Interviewer: The target is a GNAT family acetyltransferase from Bacillota. Here are the two sequences.
Target: MKAYLEDTMRYTREETLPEGMVLATQFLCIRKSDNRLVGMIQVRHYLNDFLRTFGGHIGYSVRPSERRKGYASWMLKNVQPYCKSLGLSEILVCCLDTNEGSRRTILKNGGRFDGTAYRADENKTLERYWFTL
Starting design, a 73-residue minibinder: DDDDDDLFLLPIGPGSKVRFDPERGTLTITKDEETYIVRFDPRPGELVRLFVVYVDGDRVIEQEVTVRVRPAR

Structure prediction before any mutation:
């Protein structure tokens, strides 16, 4: 039995940064031993109003097949020198209050709880954490 | 704490070109005439967002390449 993969690539490139967008850097996390993509982490260079409240500086994910191997923690730790190079002295990282995995990762890496923020349009509560770089 | 000599972070951005080869299950990333070929092997229905995500106010504005995988026919 052979699986057929259908690649659907949709690329939208913005040549100028629209009002309200922020510059960000996306990283792929690659495992060297088998040359495999295992996750990704994005660093927003600065915060707009939404990010300051709900989104924070960092968004990350680990592919479902690669979870619970310490990769989220590794990415959060190893991206911090890059954040320093942007001139950041601290970073804000948020997670849903229902996301125990992200909470554990954040706390393990030294995140300091700063309270919650309720996002009414999605009926979701975010937990907010600061890291000193 | 250690680890991993086995992992690294590869930055991608607007100057990067990303192609998916469904027969090999690989992503090819090209920037500044350097090419990185990495194993991807996505599962059916897996979504990988590449490139930059912007957030503005209550809106999420995404500038991404979306890779979707369908089962064999």
């Amino acid at each position: 039995m052979k699986a057929y993969l259908e690649d659907t690539m949709r690329y939208t490139r913005e040549e100028t940064l629209p009002e309200g967008m922020v510059l960000a850097t996306q990283f792929l996390c690659i495992r060297k031993s088998d040359n495999r993509l295992v996750g990704m982490i994005q660093v927003r260079h600065y915060l707009n109003d939404f990010l300051r409240t709900f989104g924070g500086h960092i968004g990350y994910s680990v592919r479902p097949s690669e979870r619970r191997k310490g990769y989220a923690s590794w990415m959060l730790k190893n991206v911090q020198p890059y954040c320093k190079s942007l001139g950041l002295s601290e970073i804000l990282v948020c997670c849903l209050d229902t996301n125990e995995g992200s909470r554990r990762t954040i706390l393990k890496n030294g995140g300091r709880f700063d309270g919650t923020a309720y996002r009414a349009d999605e009926n979701k509560t975010l937990e907010r954490y600061w890291f000193t770089l | 704490d250690d680890d991993d000599d086995d992992l690294f972070l590869l930055p991608i951005g607007p100057g990067s070109k990303v192609r998916f080869d469904p027969e090999r299950g690989t992503l090819t990333i090209t920037k500044d005439e350097e090419t990185y070929i990495v194993r991807f092997d996505p599962r059916p229905g897996e979504l990988v967002r590449l490139f930059v995500v912007y957030v503005d106010g209550d809106r999420v504005i995404e500038q991404e390449v979306t890779v979707r995988v369908r089962p064999a026919r």
The structures, and the binding outcomes judged from their predicted interfaces, are all computed; nothing here has been measured.

Interviewer: The first trial makes two changes to the starting design. Pro42 to Trp is in a loop, where the proline only grazes the target's Arg63. Ala72 to Leu is near the C-terminus, with no lasting target contact. Is the pair predicted to improve binding, or is it a liability?

Designer: It's a large liability by prediction, so the starting design remains the best design so far. Trp42 now rests on the target's Met1, Leu72 still finds nothing steady, and the whole pose shifts. Trp is far bulkier than Pro, which may be hard to accommodate, but the contacts don't really explain so large a drop.

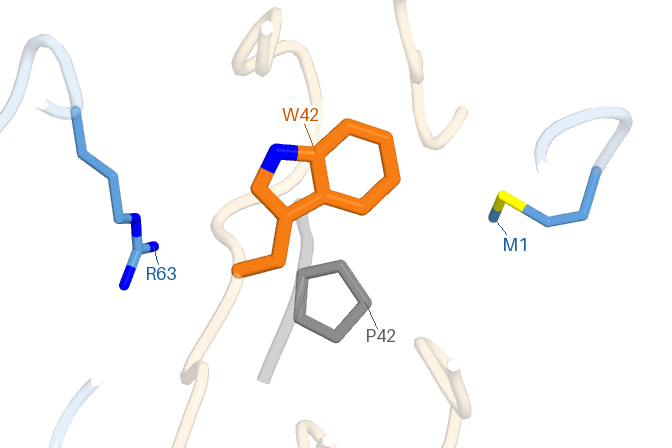
Pro42 to Trp, with the old side chain in gray, the new one in orange and the target's Met1 and Arg63 in blue. The close-ups each come from a single predicted structure, whose polar contacts are dashed; a bond that most other predictions lack is treated as absent in the text.

Interviewer: The next trial changes Leu10 to Phe and Val38 to Asp. Leu10, on the binder's first strand, pairs backbone to backbone with the target's Leu28. Val38, on the fourth strand, lies against the target's Ile30. Is this variant predicted to bind less well than the best design so far?

Designer: Yes, far less well, and it is not carried forward. The model gives no reliable placement for either new residue, so there are no new contacts to read. A charged Asp is a poor match for greasy Ile30, which may be part of the problem, but this trial can't separate the two changes.

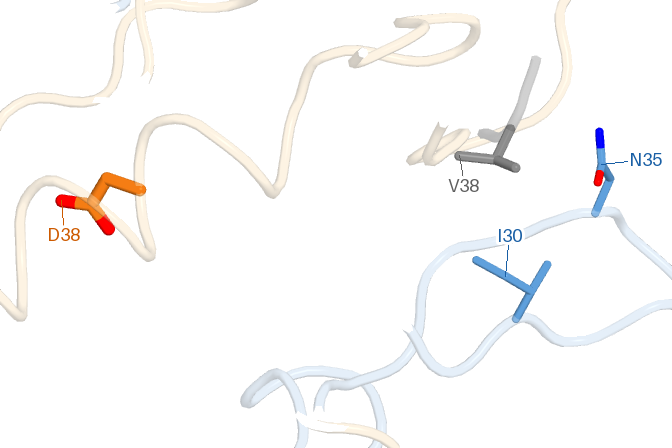
Val38 to Asp, laid onto the earlier design's pose, with the target's Ile30 and Asn35.

Interviewer: Now Phe8 to Trp, on the first strand, with Pro71 to Lys near the C-terminus. Phe8 pairs through its backbone with the target's Ile30 and covers Ile30 and Lys32; Pro71 has no steady contact. What is the expected binding outcome relative to the best design so far?

Designer: Likely comparable, so the best design so far stays. Trp8 keeps every one of Phe8's contacts, and Lys71 adds none. The pose shifts a little and a few contacts appear elsewhere, without a predicted benefit. Swapping one large aromatic for another probably preserves what matters here.

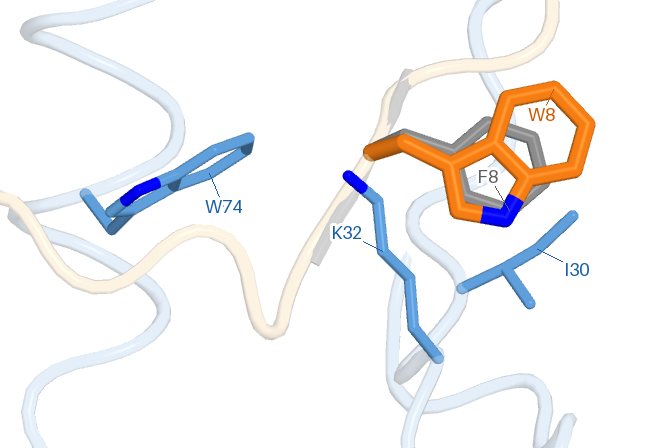
Phe8 to Trp, beside the target's Ile30, Lys32 and Trp74.

Interviewer: The next trial has Asp3 to Asn, in the short N-terminal helix, and Pro22 to Val, in a loop. Asp3 just brushes the target's Trp74, and Pro22 touches nothing steadily. Improvement or liability?

Designer: Neither; the prediction is neutral, and the best design so far is unchanged. Asn3's side chain hydrogen-bonds to the backbone of the target's Lys69 and leans on Tyr71 and Trp74, while Val22 reaches Leu5. Why these additions bring no predicted gain isn't clear from the contacts.

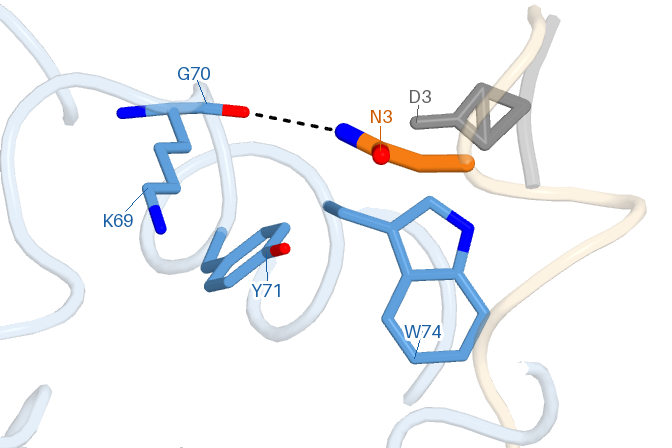
Asp3 to Asn, near the target's Lys69, Tyr71 and Trp74.

Interviewer: Next come Leu7 to Phe and Ala72 to Gly. Leu7, on the first strand, nestles among the target's Cys29, Arg31, Tyr71 and Trp74. Ala72 is still without a steady contact. Is this variant expected to bind less well than the best design so far?

Designer: No, just as well by prediction, and it isn't carried forward. Phe7 keeps Leu7's neighbors and adds the target's Ile30 and Val38; Gly72 touches nothing. But the neighboring Asp6 loses its side-chain hydrogen bonds at the target's Ser33. The bigger ring's extra contact may simply be offset by that loss.

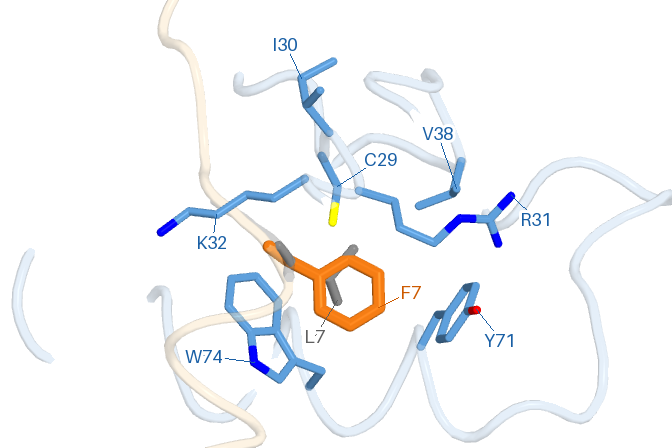
Leu7 to Phe, among the target's Cys29, Ile30, Val38, Tyr71 and Trp74.

Interviewer: Now Arg49 to Glu on the fifth strand and Glu64 to Phe on the sixth. Arg49 makes only passing contact with the target's Gln26 and Met40, as does Glu64 with Arg10, Tyr11 and Thr12. What is the expected outcome?

Designer: Likely comparable to the best design so far, which stays in place. Glu49 has no steady contact, and Phe64 settles against the target's Tyr11. Neither original side chain has a firm contact to lose, which may be why the prediction hardly moves.

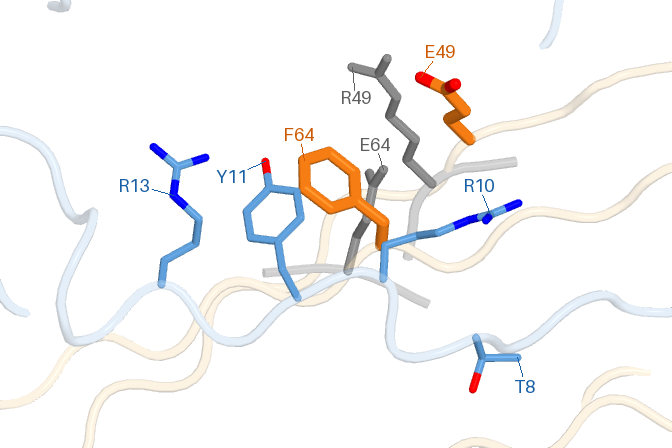
Glu64 to Phe and Arg49 to Glu, with the old binder laid onto the new pose near the target's Arg10, Tyr11 and Arg13.

Interviewer: This trial pairs Phe40 to Leu with Gln63 to Arg. Phe40, in a loop, covers the target's Leu37 and Arg63 and has a backbone hydrogen bond to that Arg63. The binder's own Gln63, on the sixth strand, only skims the target's Thr12. Better, or a liability?

Designer: Better, by prediction, and both changes go into the best design so far. Leu40 keeps Leu37 and the backbone hydrogen bond. The binder's Arg63 forms a salt bridge with the target's Asp7. That pairing of opposite charges is a plausible contributor, though the two changes aren't separated and the pose also shifts.

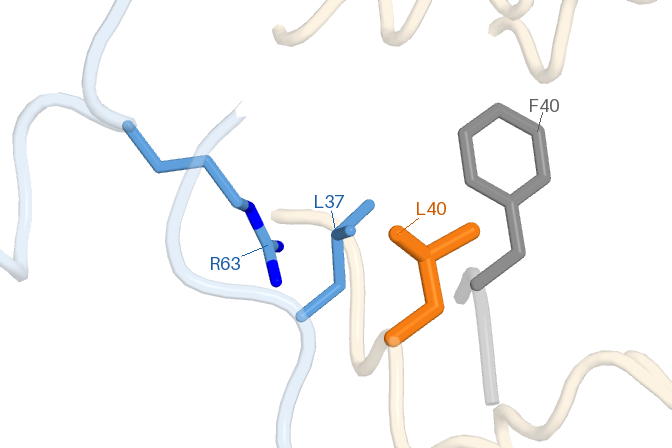
Phe40 to Leu, beside the target's Leu37 and Arg63.

Interviewer: On that new design, Phe51 becomes His and Val55 becomes Arg, both on the fifth strand. Phe51 has light contact with the target's Gln26 and Gln42; Val55 sits on Leu23. Is the variant predicted to bind less well?

Designer: No, it is predicted to bind better, and it becomes the best design so far. His51 rests on the target's Met21, and its backbone hydrogen-bonds to Gln26 and Gln42. Arg55 keeps Leu23 and adds a salt bridge with Glu14. That new charge pair likely helps, but His51 may contribute too.

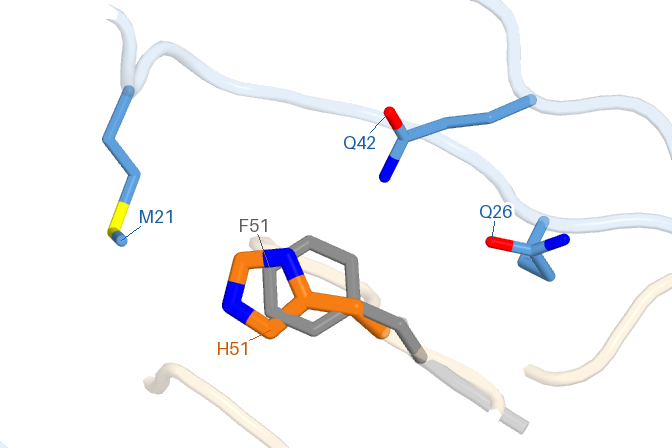
Phe51 to His, near the target's Met21, Gln26 and Gln42.

Interviewer: Next, Ile12 to Val and Val60 to Lys. Ile12, in a loop after the first strand, pairs through its backbone with the target's Gln26 and lies on Leu28. Val60, on the sixth strand, pairs with Thr12 and covers Thr12, Arg13, Glu14 and Leu23. What is the expected outcome?

Designer: Likely impaired, and by a lot, so the change is dropped. Val12 holds both of Ile12's contacts. Lys60 loses the backbone pairing and all of Val60's neighbors, touching the target's Leu17 and Pro18 instead. A charged side chain probably suits this spot less well than a small nonpolar one, and the surviving contacts at position 12 also point toward Lys60.

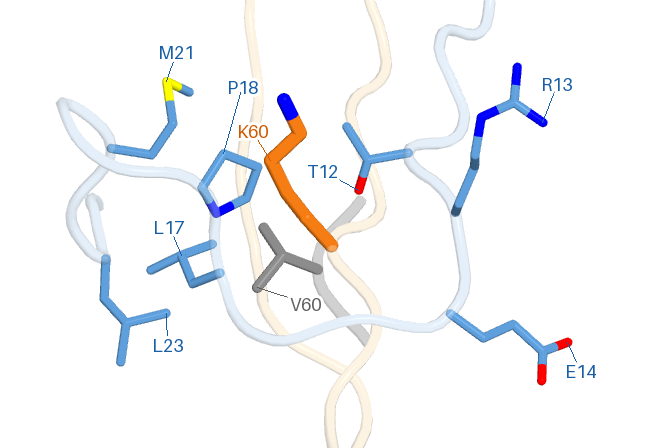
Val60 to Lys, near the target's Thr12, Arg13, Leu17, Pro18 and Leu23.

Interviewer: Back on the best design so far, Leu9 becomes Tyr and Leu10 becomes Phe. Leu9 sits among the target's Phe27, Cys29, Trp74, Asn78 and Val79. Leu10 pairs with Leu28 and touches Ile30. Improvement or liability?

Designer: Neither; it's predicted to be neutral, and the best design so far stays. Tyr9 keeps its neighbors, adds Ile41 and Met75, and its side chain hydrogen-bonds to Met75's backbone. Phe10 keeps the pairing and covers Leu28 as well as Ile30. Both sites seem to have room for an aromatic ring, which makes Phe10 a less likely culprit in its earlier trial with Asp38.

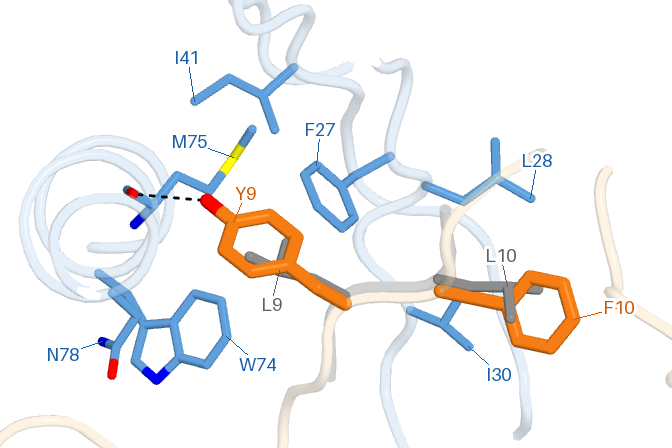
Leu9 to Tyr and Leu10 to Phe, among the target's Leu28, Ile30, Ile41, Trp74 and Met75.

Interviewer: Now Arg39 to Leu, on the fourth strand, and Asp41 to Pro, in the following loop. Arg39's side chain has a salt bridge with the target's Asp34 and a hydrogen bond to its backbone; its own backbone pairs with Asn35 and Leu37. Asp41 has a salt bridge with Arg36. Is this predicted to bind less well?

Designer: Yes, far less well, and neither change is kept. Leu39 retains the backbone pairing but can't replace the contacts with Asp34. Pro41 touches the target's Arg63 and loses the bridge to Arg36. Losing charged partners on both sides is a likely reason, with the share of each change unknown.

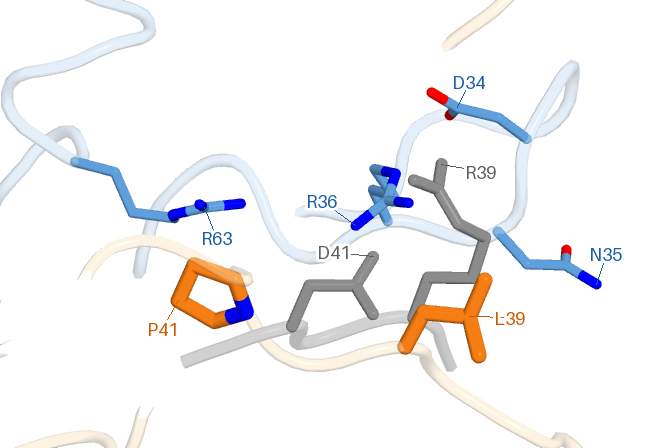
Arg39 to Leu and Asp41 to Pro, near the target's Asp34, Asn35, Arg36 and Arg63.

Interviewer: Next, Glu46 to Asp, in a loop, and Thr66 to Asn, on the sixth strand. Glu46 has a salt bridge with the target's Arg63, and Thr66 pairs backbone to backbone with Glu6. What is the expected outcome?

Designer: Likely comparable, so the best design so far stands. Asp46 keeps the salt bridge and Asn66 keeps the pairing. Asp carries the same charge as Glu, which probably explains why it can stand in.

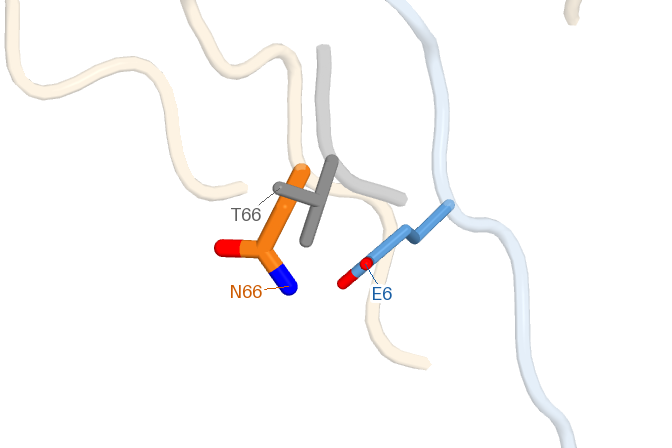
Thr66 to Asn, beside the target's Glu6.

Interviewer: Position 9 returns, with Leu9 to Gln, alongside Ile37 to Val on the fourth strand. Leu9 still has its setting of Phe27, Cys29, Trp74, Asn78 and Val79; Ile37 only grazes the target's Asn35. Improvement or liability?

Designer: Neither, by prediction, and nothing is carried forward. Gln9 keeps Phe27, Trp74 and Asn78, gives up Cys29 and Val79, and its side chain hydrogen-bonds to Asn78's backbone. Val37 grazes Asn35 as before. The new polar contact may make up for the lost nonpolar ones.

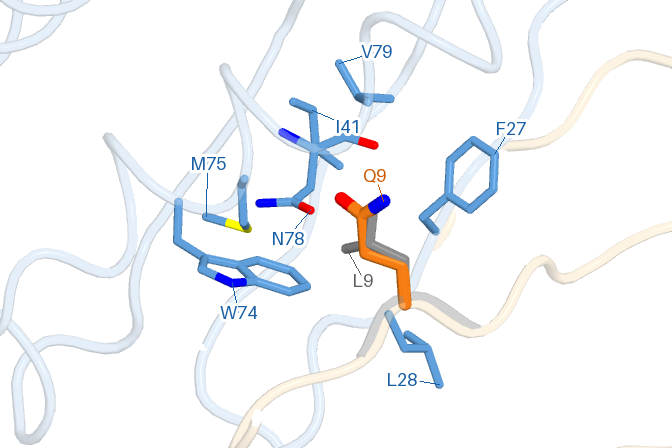
Leu9 to Gln, near the target's Phe27, Trp74, Asn78 and Val79.

Interviewer: This trial has Ile12 to Leu and Arg43 to Glu, both in loops. Ile12 pairs with the target's Gln26 and lies on Leu28, while Arg43 has no steady partner. Is the variant predicted to bind less well than the best design so far?

Designer: No, it's predicted to bind better, and it takes over as the best design so far. Leu12 keeps the pairing but lets go of Leu28. Glu43 gains a salt bridge with the target's Arg36 and a hydrogen bond to Ser65. Putting a negative charge by Arg36 is the likelier source of the gain, though the changes come together.

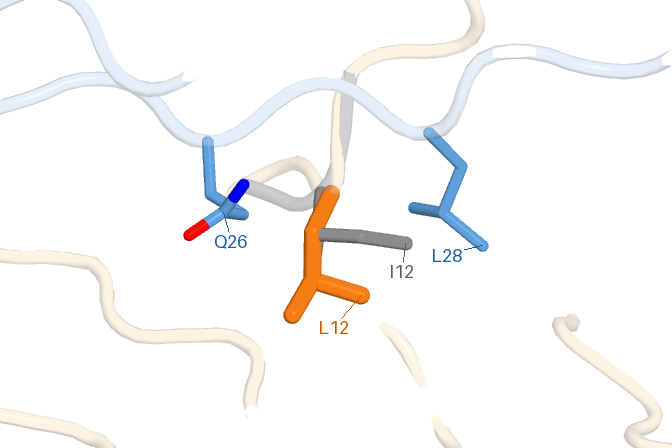
Ile12 to Leu, beside the target's Gln26 and Leu28.

Interviewer: On this design, Leu7 becomes Val and Leu9 becomes Phe. Leu7 touches the target's Cys29, Arg31, Tyr71 and Trp74; Leu9's surroundings are as before. What is the expected outcome?

Designer: Likely comparable, and the best design so far is kept. Val7 holds its neighbors and adds Ile30, while Phe9 adds Ile41 and Met75. Asp6 again loses its side-chain hydrogen bonds at Ser33, though Asp5 gains one to Trp74. All the new side chains are nonpolar like the old, which probably keeps the balance.

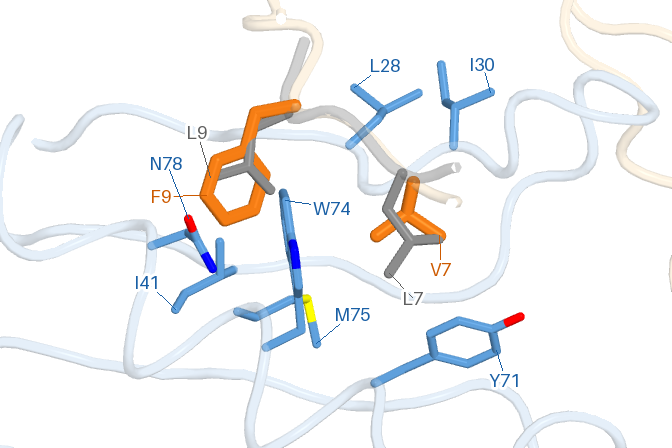
Leu9 to Phe and Leu7 to Val, near the target's Ile30, Ile41, Tyr71, Trp74 and Met75.

Interviewer: Now the binder's Arg63 to Gln and Thr66 to Ile, both on the sixth strand. Arg63 has its salt bridge with the target's Asp7 and also lies on Met9; Thr66 pairs with Glu6. Improvement or liability?

Designer: A liability, by prediction, so Arg63 and Thr66 stay. Gln63 keeps Met9 but has only a hydrogen bond to Asp7, and Ile66 preserves the backbone pairing. Losing the positive charge opposite Asp7 is a reasonable explanation, though Ile66 isn't ruled out.

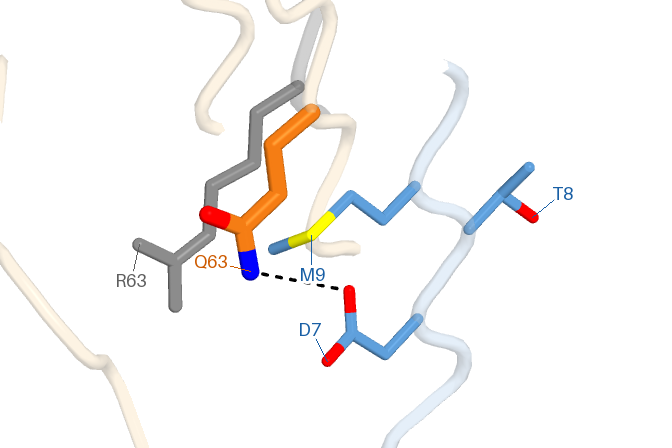
Arg63 to Gln, beside the target's Asp7, Thr8 and Met9.

Interviewer: The next trial changes Leu9 to Asn and Leu10 to Arg. Leu9 sits between the target's Phe27 and Trp74, among other neighbors; Leu10 pairs with Leu28 and touches Ile30. Is it predicted to bind less well?

Designer: Yes, far less well, and it's dropped. The model can't place either new residue with confidence. Gln9 was tolerated earlier, so a polar side chain at position 9 need not be fatal. Arg10's charge near nonpolar Ile30 is a plausible problem, but the pair is untested apart.

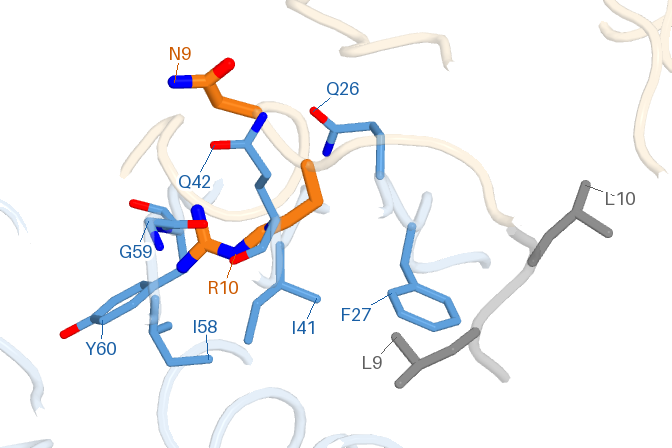
Leu9 to Asn and Leu10 to Arg, laid onto the earlier design's pose near the target's Gln26, Phe27, Ile41 and Gln42.

Interviewer: Leu9 to Lys comes next, with Asp41 to Glu in the loop. Leu9 has the same neighbors as before, and Asp41 now has a backbone hydrogen bond to the target's Arg63. What is the expected outcome?

Designer: Likely comparable, so the best design so far holds. Lys9 stays on Phe27 and Trp74, and its side chain hydrogen-bonds to Asn78. Glu41 keeps the backbone bond and adds a salt bridge with Arg36. Those polar contacts may offset what Lys9 gives up at Cys29 and Val79.

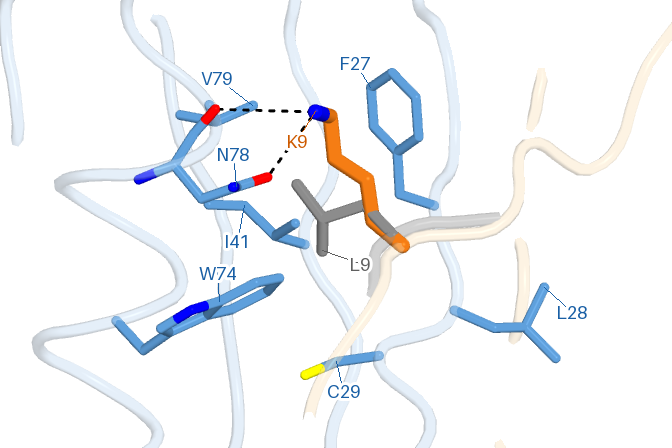
Leu9 to Lys, near the target's Phe27, Cys29, Trp74, Asn78 and Val79.

Interviewer: Then Arg39 to Phe and Val53 to Glu. Arg39 still holds Asp34 and pairs with Asn35 and Leu37. Val53, on the fifth strand, pairs with Ala24 and sits among Leu17, Met21, Val22 and Leu23. Improvement or liability?

Designer: A large liability, by prediction, and neither change is kept. Phe39 keeps the pairing but loses Asp34. Glu53 retains only Met21, losing the pairing with Ala24. An uncharged ring can't replace Arg39's salt bridge, and a charge fits poorly in Val53's nonpolar setting; either could be responsible.

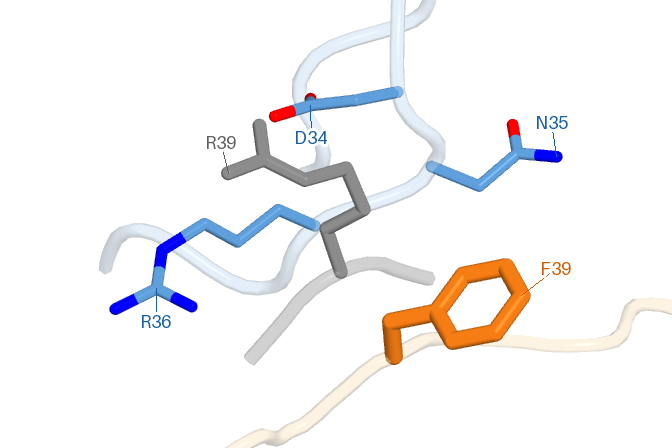
Arg39 to Phe, near the target's Asp34, Asn35 and Arg36.

Interviewer: Which design ends up as the overall best?

Designer: The one carrying Ile12 to Leu, Phe40 to Leu, Arg43 to Glu, Phe51 to His, Val55 to Arg and Gln63 to Arg. It is predicted to bind far better than the starting design.
Final design: DDDDDDLFLLPLGPGSKVRFDPERGTLTITKDEETYIVRLDPEPGELVRLHVVYRDGDRVIEREVTVRVRPAR

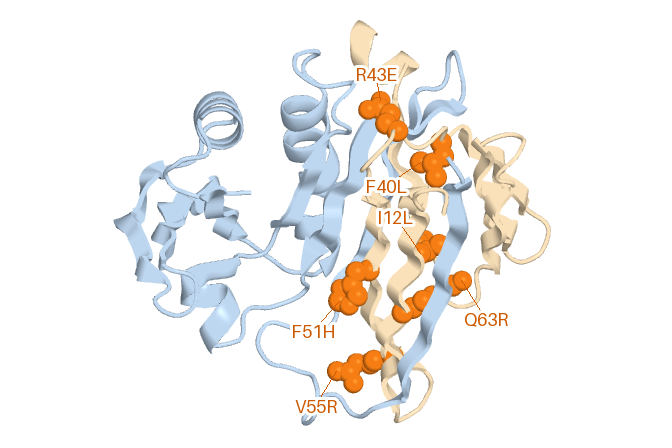
The whole final complex, with the target in pale blue, the binder in pale orange and the side chains that differ from the start as orange spheres.

Interviewer: So what does this target want from a binder?

Designer: The predictions favor strands that pair with the target's own strands, carrying nonpolar side chains where the target is greasy and charges where it offers an opposite one.

On the first strand, position 7 accepts Leu, Phe or Val, and position 8 a large aromatic. Position 9 is forgiving: Tyr, Phe, Gln and Lys all come out neutral, each alongside another change. Position 10 suits Leu or Phe; Arg there is suspect. Positions 38, 53 and 60 look best kept small and nonpolar, since every trial putting a charge at one of them fares far worse, though always with a second change present.

For charges, Arg39 opposite Asp34 looks most valuable, as both trials that remove it fall badly, again in company. Arg63 opposite Asp7 is favored by a gain when it arrives and a loss when it leaves. Arg55 opposite Glu14 and Glu43 opposite Arg36 each arrive with a gain. An acidic residue at position 46 suits the target's Arg63, and Asp or Glu is the safer choice at 41.

What to avoid is a charge against a nonpolar patch, the loss of a salt bridge, and probably Trp at position 42. And extra contact alone is no promise: several changes add neighbors without any predicted gain.